Walking a nanobody across the surface of an AlpA family regulator

The binder in this walk-through covers a mixed surface, where two stretches of helix and the loops beside them bring greasy side chains together with charged ones. Leucines and a tryptophan offer nonpolar contact, arginines and a lysine supply positive charge, and a pair of neighboring glutamates supplies negative charge. The target is an AlpA family transcriptional regulator from the Terrabacteria group, and the binder is a nanobody, a single antibody domain that makes contact mostly through three loops, CDR1, CDR2 and CDR3. Both the structures and the verdicts on binding described here were computed, not measured in a laboratory.

Target sequence: MTTSALRPALTAVDIGERLSLNRTSVYRLFSRKNHPLPHVRTGDTGVRVQADTFERWLREEEQMSVGATTSRRRA

Starting nanobody sequence: QVQLQESGGGLVQAGGSLRLSCAASGSILDDDFVTWYRQAPGKQREWVATMIGKRSKRYASSVEGRFTLSRDNAKNTVYLQMNSLKPEDTAVYYCNLRDDDGDYWGQGTQVTVSS

Predicted structure:
Amino acid sequence: MTTSALRPALTAVDIGERLSLNRTSVYRLFSRKNHPLPHVRTGDTGVRVQADTFERWLREEEQMSVGATTSRRRA
Amino acid sequence: QVQLQESGGGLVQAGGSLRLSCAASGSILDDDFVTWYRQAPGKQREWVATMIGKRSKRYASSVEGRFTLSRDNAKNTVYLQMNSLKPEDTAVYYCNLRDDDGDYWGQGTQVTVSS
């Protein structure tokens, strides 16, 4: 039996406050083709993102072009 | 098609300051990520700082407190203010913009900090 996470999930409002974005911009992070923010839709209550998922997503965005991702690869 | 142009690099003595600019040919949206990377000779490219929106800014621990991001949306430009520069800050600095489906790079600007 795995223990379910007891930490509160972030709403779109919570994410907007953390990133200083309005609601429209937050929803564009959910739907972007380029590294979309993982989320779960809840029926009547909207969208939820686990706090650990949000922090990981931010770090992934920062690190996407560190090291071996350069387009100037030398064979 | 967004084009980026970095400027503001140069030679400066340790303790000095420089301001780098990253000018975009189109609008920078609030949900675009704008990131500065740097690469010194013989080293891997490293993350320096990332901005999303007008106020969400994150910095590498090696530069936090010395470097400051800002943006001017009317000019489609992001700035990196670099204070208290050290010789280990010497590198080519690259600006990157990631929007909904694109990944755009400038050509880089050289920063050289003499001791």

Residues are numbered sequentially along each chain, so nanobody numbers may differ from standard antibody schemes. In the starting model, CDR1 and CDR2 of the binder lay over target residues Leu19 to Leu29 and reached toward Trp57 and Leu58. CDR3 ran along target residues Arg32 to Asn34, with binder Arg98 reaching target Glu61. The binder's framework also took part: the side chain of Tyr37 hydrogen-bonded to the backbone of target Glu62, while Arg45 and Trp105 rested on target Ser65. Each round below changed one or two binder residues in the working design, and a change was kept only if the calculation ranked it higher.

The first round combined Ser56→Arg + Arg98→Leu. Ser56, in CDR2, packed against target Leu19. Arg98, in CDR3, formed a salt bridge with target Glu61, hydrogen-bonded to target Asn34 and lay against target Met64. The pair was strongly disfavored by the calculation, and the starting design remained the working design. The variant's pose was too uncertain to read new contacts from it. Leucine cannot replace a charge pair with Glu61, which may have contributed, but the two mutations were not separated.

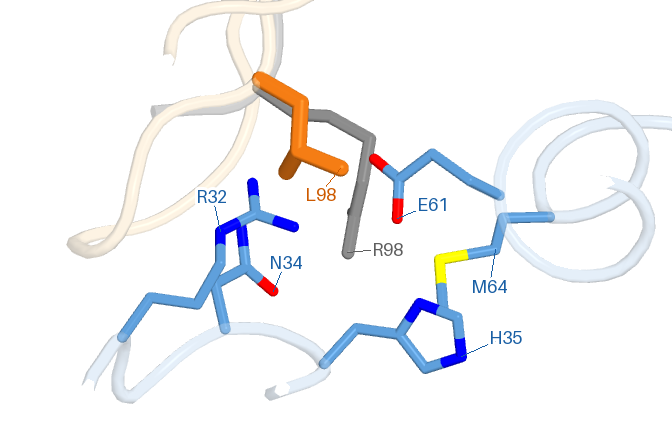
Arg98→Leu in the binder, with the old side chain in gray, the new one in orange and target residues Arg32, Asn34, His35, Glu61 and Met64 in blue. Only one of the repeated predictions is pictured each time, with dashes for its possible hydrogen bonds; a bond that most other predictions lack is treated as absent in the text.

Next came Arg58→His, alone. Arg58, in CDR2, packed on target Glu62 and formed a salt bridge with it. This mutation was predicted to destabilize the complex by a large margin, so Arg58 stayed. The modelled placement of His58 was not reliable, and the contacts therefore give no explanation for the drop.

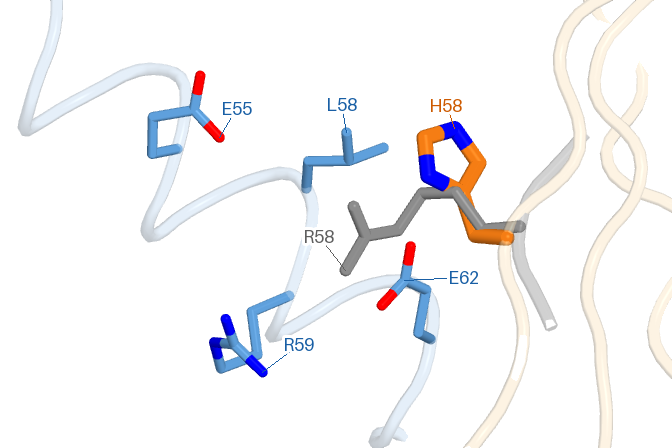
Arg58→His in the binder, near target residues Glu55, Leu58, Arg59 and Glu62.

The following round joined Leu29→Ala + Asp31→Gln, both in CDR1. Binder Leu29 made only slight contact with target Arg28. Asp31 did more, packing on target Ser25, Arg28 and Leu29 and forming a salt bridge with Arg28. The double mutant outperformed its parent in silico and became the working design. Gln31 kept the same three packing partners and exchanged the salt bridge for a hydrogen bond to Ser25, while Ala29 had no steady target contact. Elsewhere, binder Phe33 lost its contact with target Arg32. Glutamine is polar without carrying a charge, which may suit this spot, though Ala29 could equally have helped.

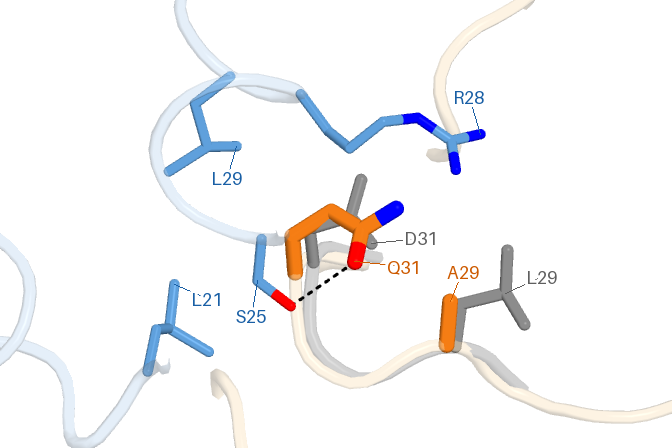
Asp31→Gln and Leu29→Ala in the binder, near target residues Leu21, Ser25, Arg28 and Leu29.

Asp30→Leu + Phe33→Leu also fell in CDR1. Asp30 lightly touched target Leu21 and Ser25, whereas Phe33 packed on target Trp57, Leu58 and Glu61. Predicted binding was far weaker, and neither leucine was kept. Leu30 still grazed Leu21, but Leu33 retained only Glu61. The lost contact with Trp57 is a plausible cause, though the change at position 30 may share the blame.

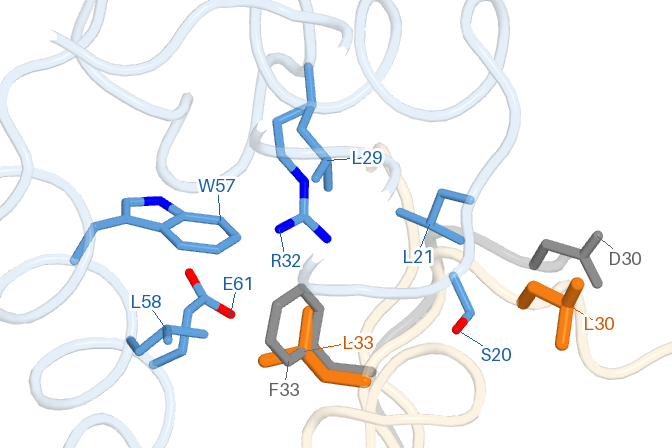
Phe33→Leu and Asp30→Leu in the binder, near target residues Ser20, Leu21, Leu29, Arg32, Trp57, Leu58 and Glu61.

Phe33 was changed again in Phe33→Tyr + Asp99→Arg. It still sat against Trp57, Leu58 and Glu61 of the target, and Asp99, in CDR3, offered a hydrogen bond from its backbone to target Asn34. The calculation placed this pair far below the working design, which was left unchanged. No dependable pose emerged, so any reason is tentative: Arg99 would bring positive charge toward a target stretch that already contains Arg32 and Lys33.

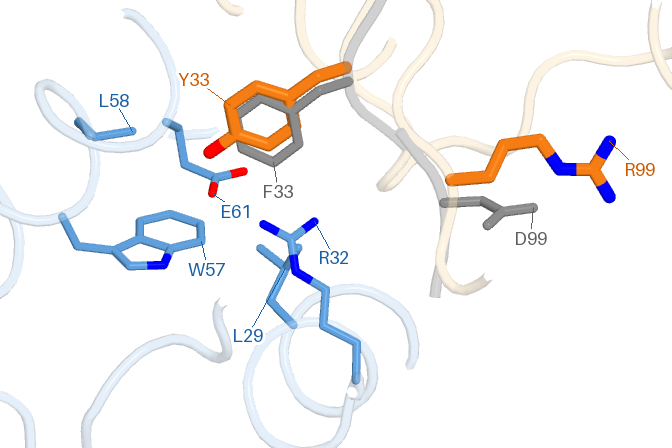
Phe33→Tyr and Asp99→Arg in the binder, near target residues Leu29, Arg32, Trp57, Leu58 and Glu61.

A single mutation, Phe33→Lys, then replaced the same ring and its contacts with Trp57, Leu58 and Glu61 by a long, charged chain. It badly underperformed in silico, and Phe33 was retained. Again the new contacts could not be trusted. A charged side chain is probably a poor substitute for a nonpolar one beside Trp57 and Leu58, even with Glu61 nearby.

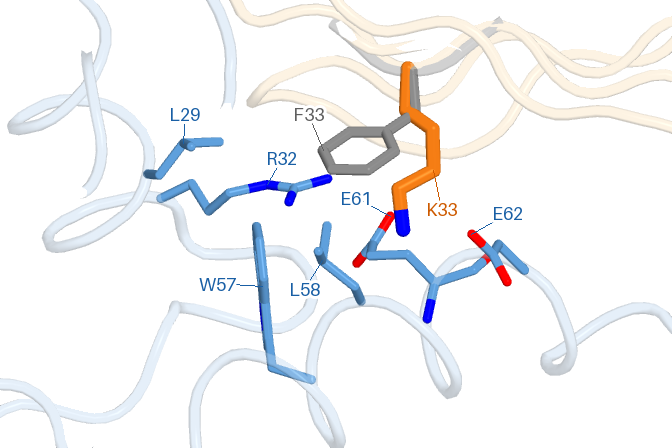
Phe33→Lys in the binder, near target residues Leu29, Arg32, Trp57, Leu58, Glu61 and Glu62.

Tyrosine returned in Phe33→Tyr + Arg55→Lys. Phe33 had the same three target partners as before, and Arg55, in CDR2, made only faint contact with target Ser20. This combination too was predicted to destabilize the complex strongly, and it was dropped. The pose was again uncertain. Since Arg55→Lys preserves the positive charge, the hydroxyl that tyrosine adds in a largely nonpolar spot is the likelier suspect, but this round does not prove it.

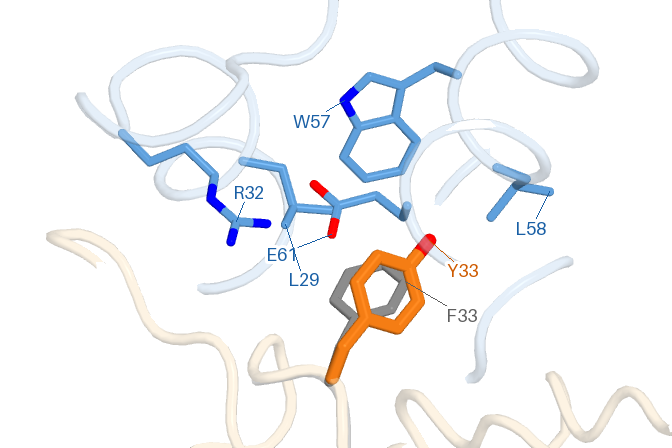
Phe33→Tyr in the binder, near target residues Leu29, Arg32, Trp57, Leu58 and Glu61.

Attention moved to CDR2 with Ser56→Trp. The small Ser56 packed only on target Leu19. On its own, this mutation was favored by the calculation, and Trp56 entered the working design. The new side chain packed on both Leu19 and Leu58 of the target, and binder Phe33 regained contact with target Arg32. The likely gain is extra nonpolar contact from a large aromatic ring between two leucines.

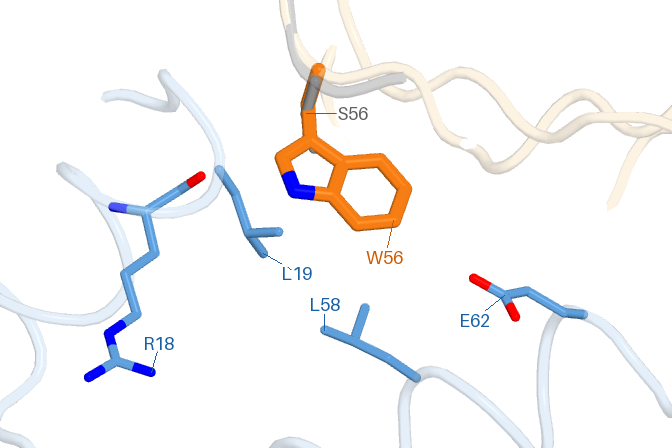
Ser56→Trp in the binder, near target residues Arg18, Leu19, Leu58 and Glu62.

Arg58→His + Asp103→Ser brought back a mutation already tried alone in the starting design. In the working design, Arg58 held its salt bridge with target Glu62 but also sat near the like charge of target Arg59. Asp103, in CDR3, scarcely reached target Ser65. This time predicted binding was stronger, and both mutations were kept. His58 hydrogen-bonded to Glu62 and packed on it, Ser103 lightly touched target Asn34, and binder Thr50 gained contact with Glu62, while Phe33 again lost Arg32. Less repulsion from Arg59 may have helped. Why histidine fared differently here is unsettled, because both its partner mutation and the surrounding binder had changed.

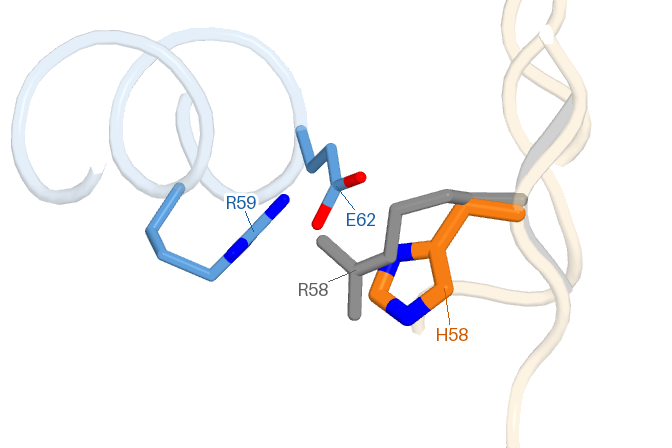
Arg58→His in the binder, near target residues Arg59 and Glu62.

Ser103→Gly tested the new serine, whose only contact was that light touch on Asn34. The calculation showed essentially no change, and Ser103 stayed. Gly103 had no steady contact with the target, which fits a side chain that was contributing little.

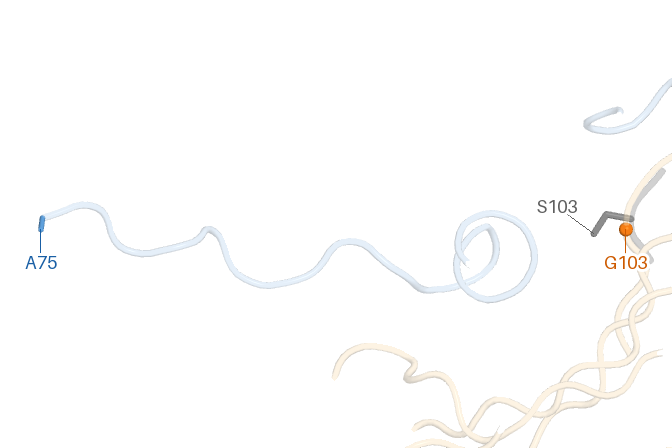
Ser103→Gly in the binder, near target residue Ala75.

The same stretch of CDR3 was altered by Ser103→Arg + Tyr104→Asn. Ser103 barely met Asn34, and Tyr104 had no steady target contact at all. Even so, the pair was heavily disfavored by the calculation and went no further. Neither new side chain settled on the target, and three neighbors lost hydrogen bonds to target Asn34: the one from Arg98, the one from the backbone of Asp99, and the backbone-to-backbone bond of Asp100. The mutations may have acted indirectly, by disturbing the loop.

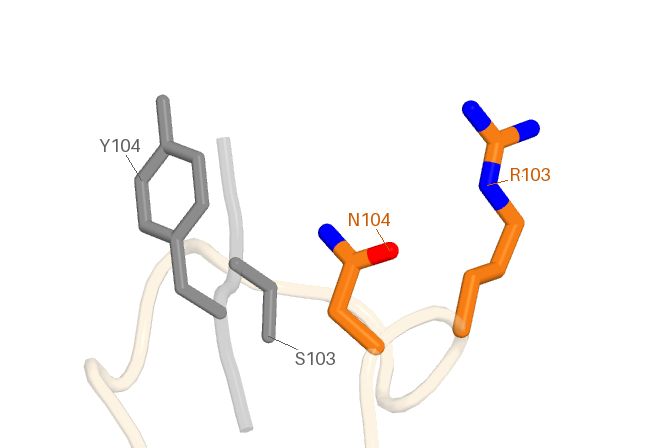
Ser103→Arg and Tyr104→Asn in the binder, with no target residue close enough to be drawn.

Ser103→Tyr placed a bulky aromatic residue where serine had only brushed Asn34. It was predicted to weaken binding, and the working design kept its serine. Tyr103 touched Asn34 no more firmly, yet its neighbors rearranged. Arg98 and the backbone of Asp99 lost their hydrogen bonds to Asn34, the backbone of Asp101 gained one, and Asp100 shifted its packing from target Arg32 to Arg28. The extra bulk probably forced this part of CDR3 to adjust.

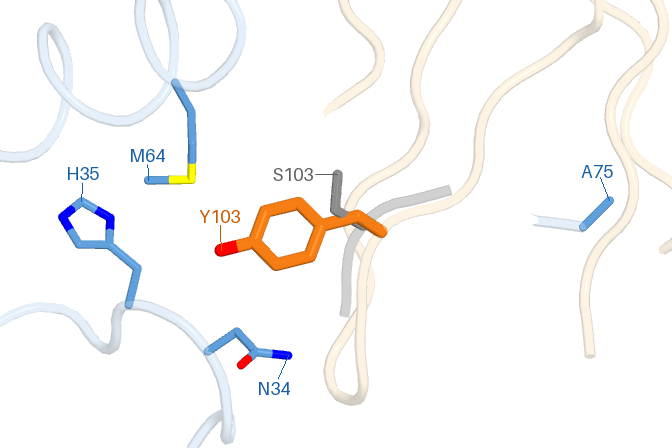
Ser103→Tyr in the binder, near target residues Asn34, His35, Met64 and Ala75.

Back in CDR1, Phe33→Ile was tried alone against the familiar trio of Trp57, Leu58 and Glu61. The two versions came out about level in the prediction, so Phe33 remained. Ile33 kept Trp57 and Glu61 but not Leu58. Being nonpolar and still in touch with Trp57 may be enough here, even without an aromatic ring.

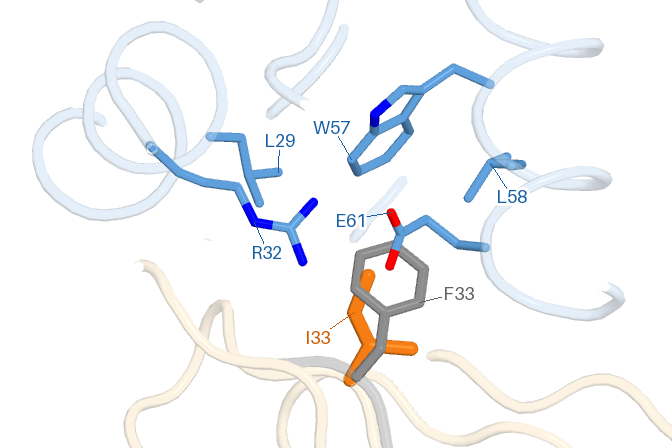
Phe33→Ile in the binder, near target residues Leu29, Arg32, Trp57, Leu58 and Glu61.

Thr50→Lys + Asp100→Tyr changed CDR2 and CDR3 together. Thr50 packed on target Glu62. Asp100 formed a salt bridge with target Arg28, packed on Arg32, and shared backbone-to-backbone hydrogen bonds with Lys33 and Asn34. Predicted binding dropped sharply, and both original residues were retained. The new contacts looked plentiful: the Lys50 side chain hydrogen-bonded to the backbone of Glu61, and the Tyr100 side chain to that of Ser31, with the backbone bonds to Lys33 and Asn34 intact. Losing the negative charge opposite Arg28 may have outweighed these gains.

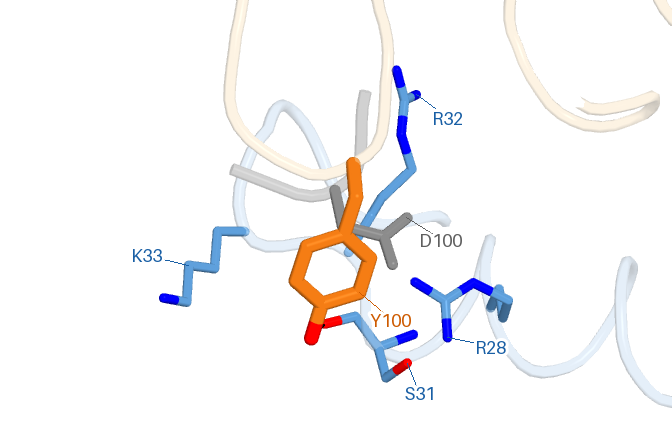
Asp100→Tyr in the binder, near target residues Arg28, Ser31, Arg32 and Lys33.

Arg98→Phe + Asp100→Ala removed two charges from CDR3. Arg98 paired with target Glu61, hydrogen-bonded to Asn34 and packed on Met64, although it also lay near the like charge of Arg32. Asp100 still held its salt bridge with Arg28. The double mutant ranked far lower in the calculation and was set aside. Its pose was not trustworthy, but neither phenylalanine nor alanine can maintain a salt bridge, a probable handicap at both positions.

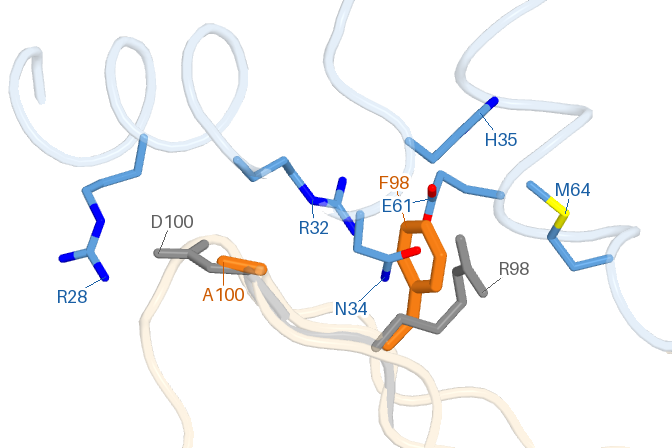
Arg98→Phe and Asp100→Ala in the binder, near target residues Arg28, Arg32, Asn34, His35, Glu61 and Met64.

Trp56→Ser + His58→Arg restored two original CDR2 residues. Trp56 packed on Leu19 and Leu58, and His58 both hydrogen-bonded to and packed on Glu62. The reversal underperformed in silico, so Trp56 and His58 stayed. Ser56 kept Leu19 but lost Leu58, while Arg58 re-formed its salt bridge with Glu62. The smaller nonpolar contact at position 56 is one likely cost, though the separate effects remain unknown.

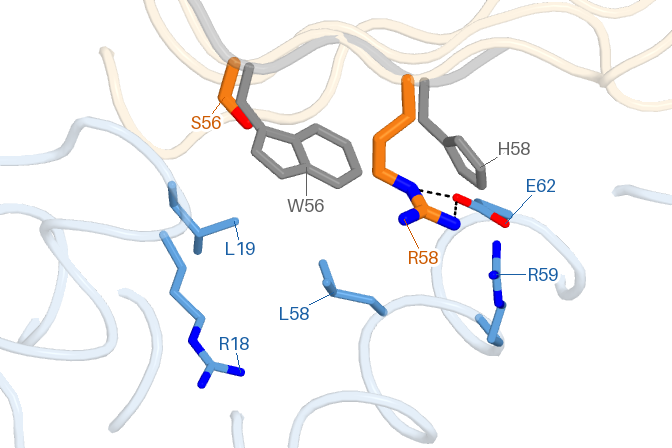
Trp56→Ser and His58→Arg in the binder, near target residues Arg18, Leu19, Leu58, Arg59 and Glu62.

Gly102→Leu + Ser103→Phe enlarged two small CDR3 residues. The backbone of Gly102 hydrogen-bonded to target Asn34, which Ser103 lightly touched. The calculation disfavored the pair, and it was not adopted. Leu102 packed on target Arg72 and Phe103 on Met64, but Arg98 no longer packed on Glu61 or Met64, and the backbone of Asp99 lost its bond to Asn34. Added bulk may have bought new contacts at the expense of established ones.

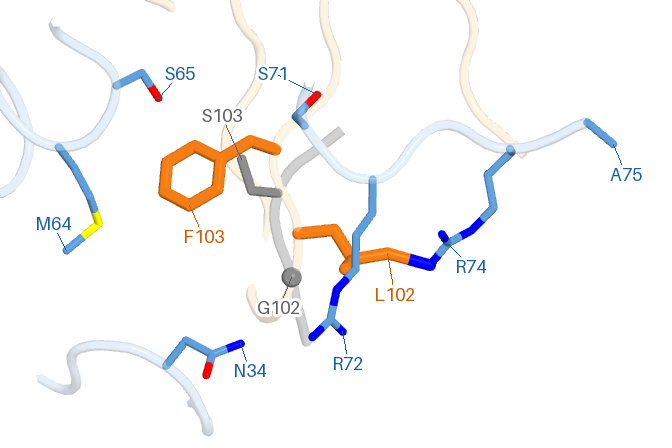
Ser103→Phe and Gly102→Leu in the binder, near target residues Asn34, Met64, Ser65, Ser71, Arg72, Arg74 and Ala75.

That was the last round. The overall best design carries Leu29→Ala, Asp31→Gln, Ser56→Trp, Arg58→His and Asp103→Ser, and its predicted binding is much stronger than that of the starting nanobody.

Final nanobody sequence: QVQLQESGGGLVQAGGSLRLSCAASGSIADQDFVTWYRQAPGKQREWVATMIGKRWKHYASSVEGRFTLSRDNAKNTVYLQMNSLKPEDTAVYYCNLRDDDGSYWGQGTQVTVSS

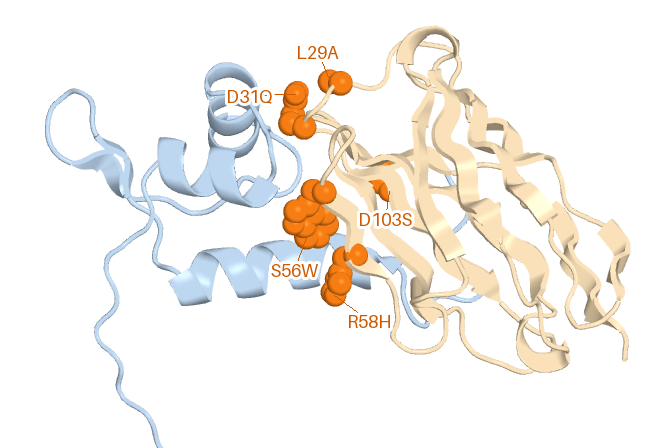
The whole final complex, with the target in pale blue, the binder in pale orange and the side chains that differ from the start as orange spheres.

What does this target want from a binder? The predictions favor a nonpolar side chain at binder position 33 that stays against target Trp57. Phenylalanine and isoleucine served about equally well, lysine failed alone, and tyrosine and leucine failed in combinations. At position 56, they favor a large aromatic residue, tryptophan, spanning target Leu19 and Leu58.

Around target Glu62, a side chain at position 58 that can hydrogen-bond is useful, but the best choice depends on its surroundings: histidine lost badly in the starting design and was part of a gain later. At position 31, glutamine looks suitable beside target Ser25 and Arg28, although it was tested only together with Ala29.

In CDR3, the safer course is to keep Arg98 facing target Glu61 and Asp100 facing target Arg28. Every replacement of either was strongly disfavored, but always alongside another mutation. Position 103 calls for something small, serine or glycine; tyrosine was worse alone, and arginine and phenylalanine were worse in pairs. The hydrogen bonds that neighboring CDR3 residues make to target Asn34 deserve protection, since several losing variants disrupted them.

The framework contacts from Tyr37, Arg45, Trp47 and Trp105 were never varied, so their importance is untested. Above all, the predictions advise against putting charge in the nonpolar pocket around position 33, crowding the tip of CDR3, or judging a mutation by its count of new contacts alone.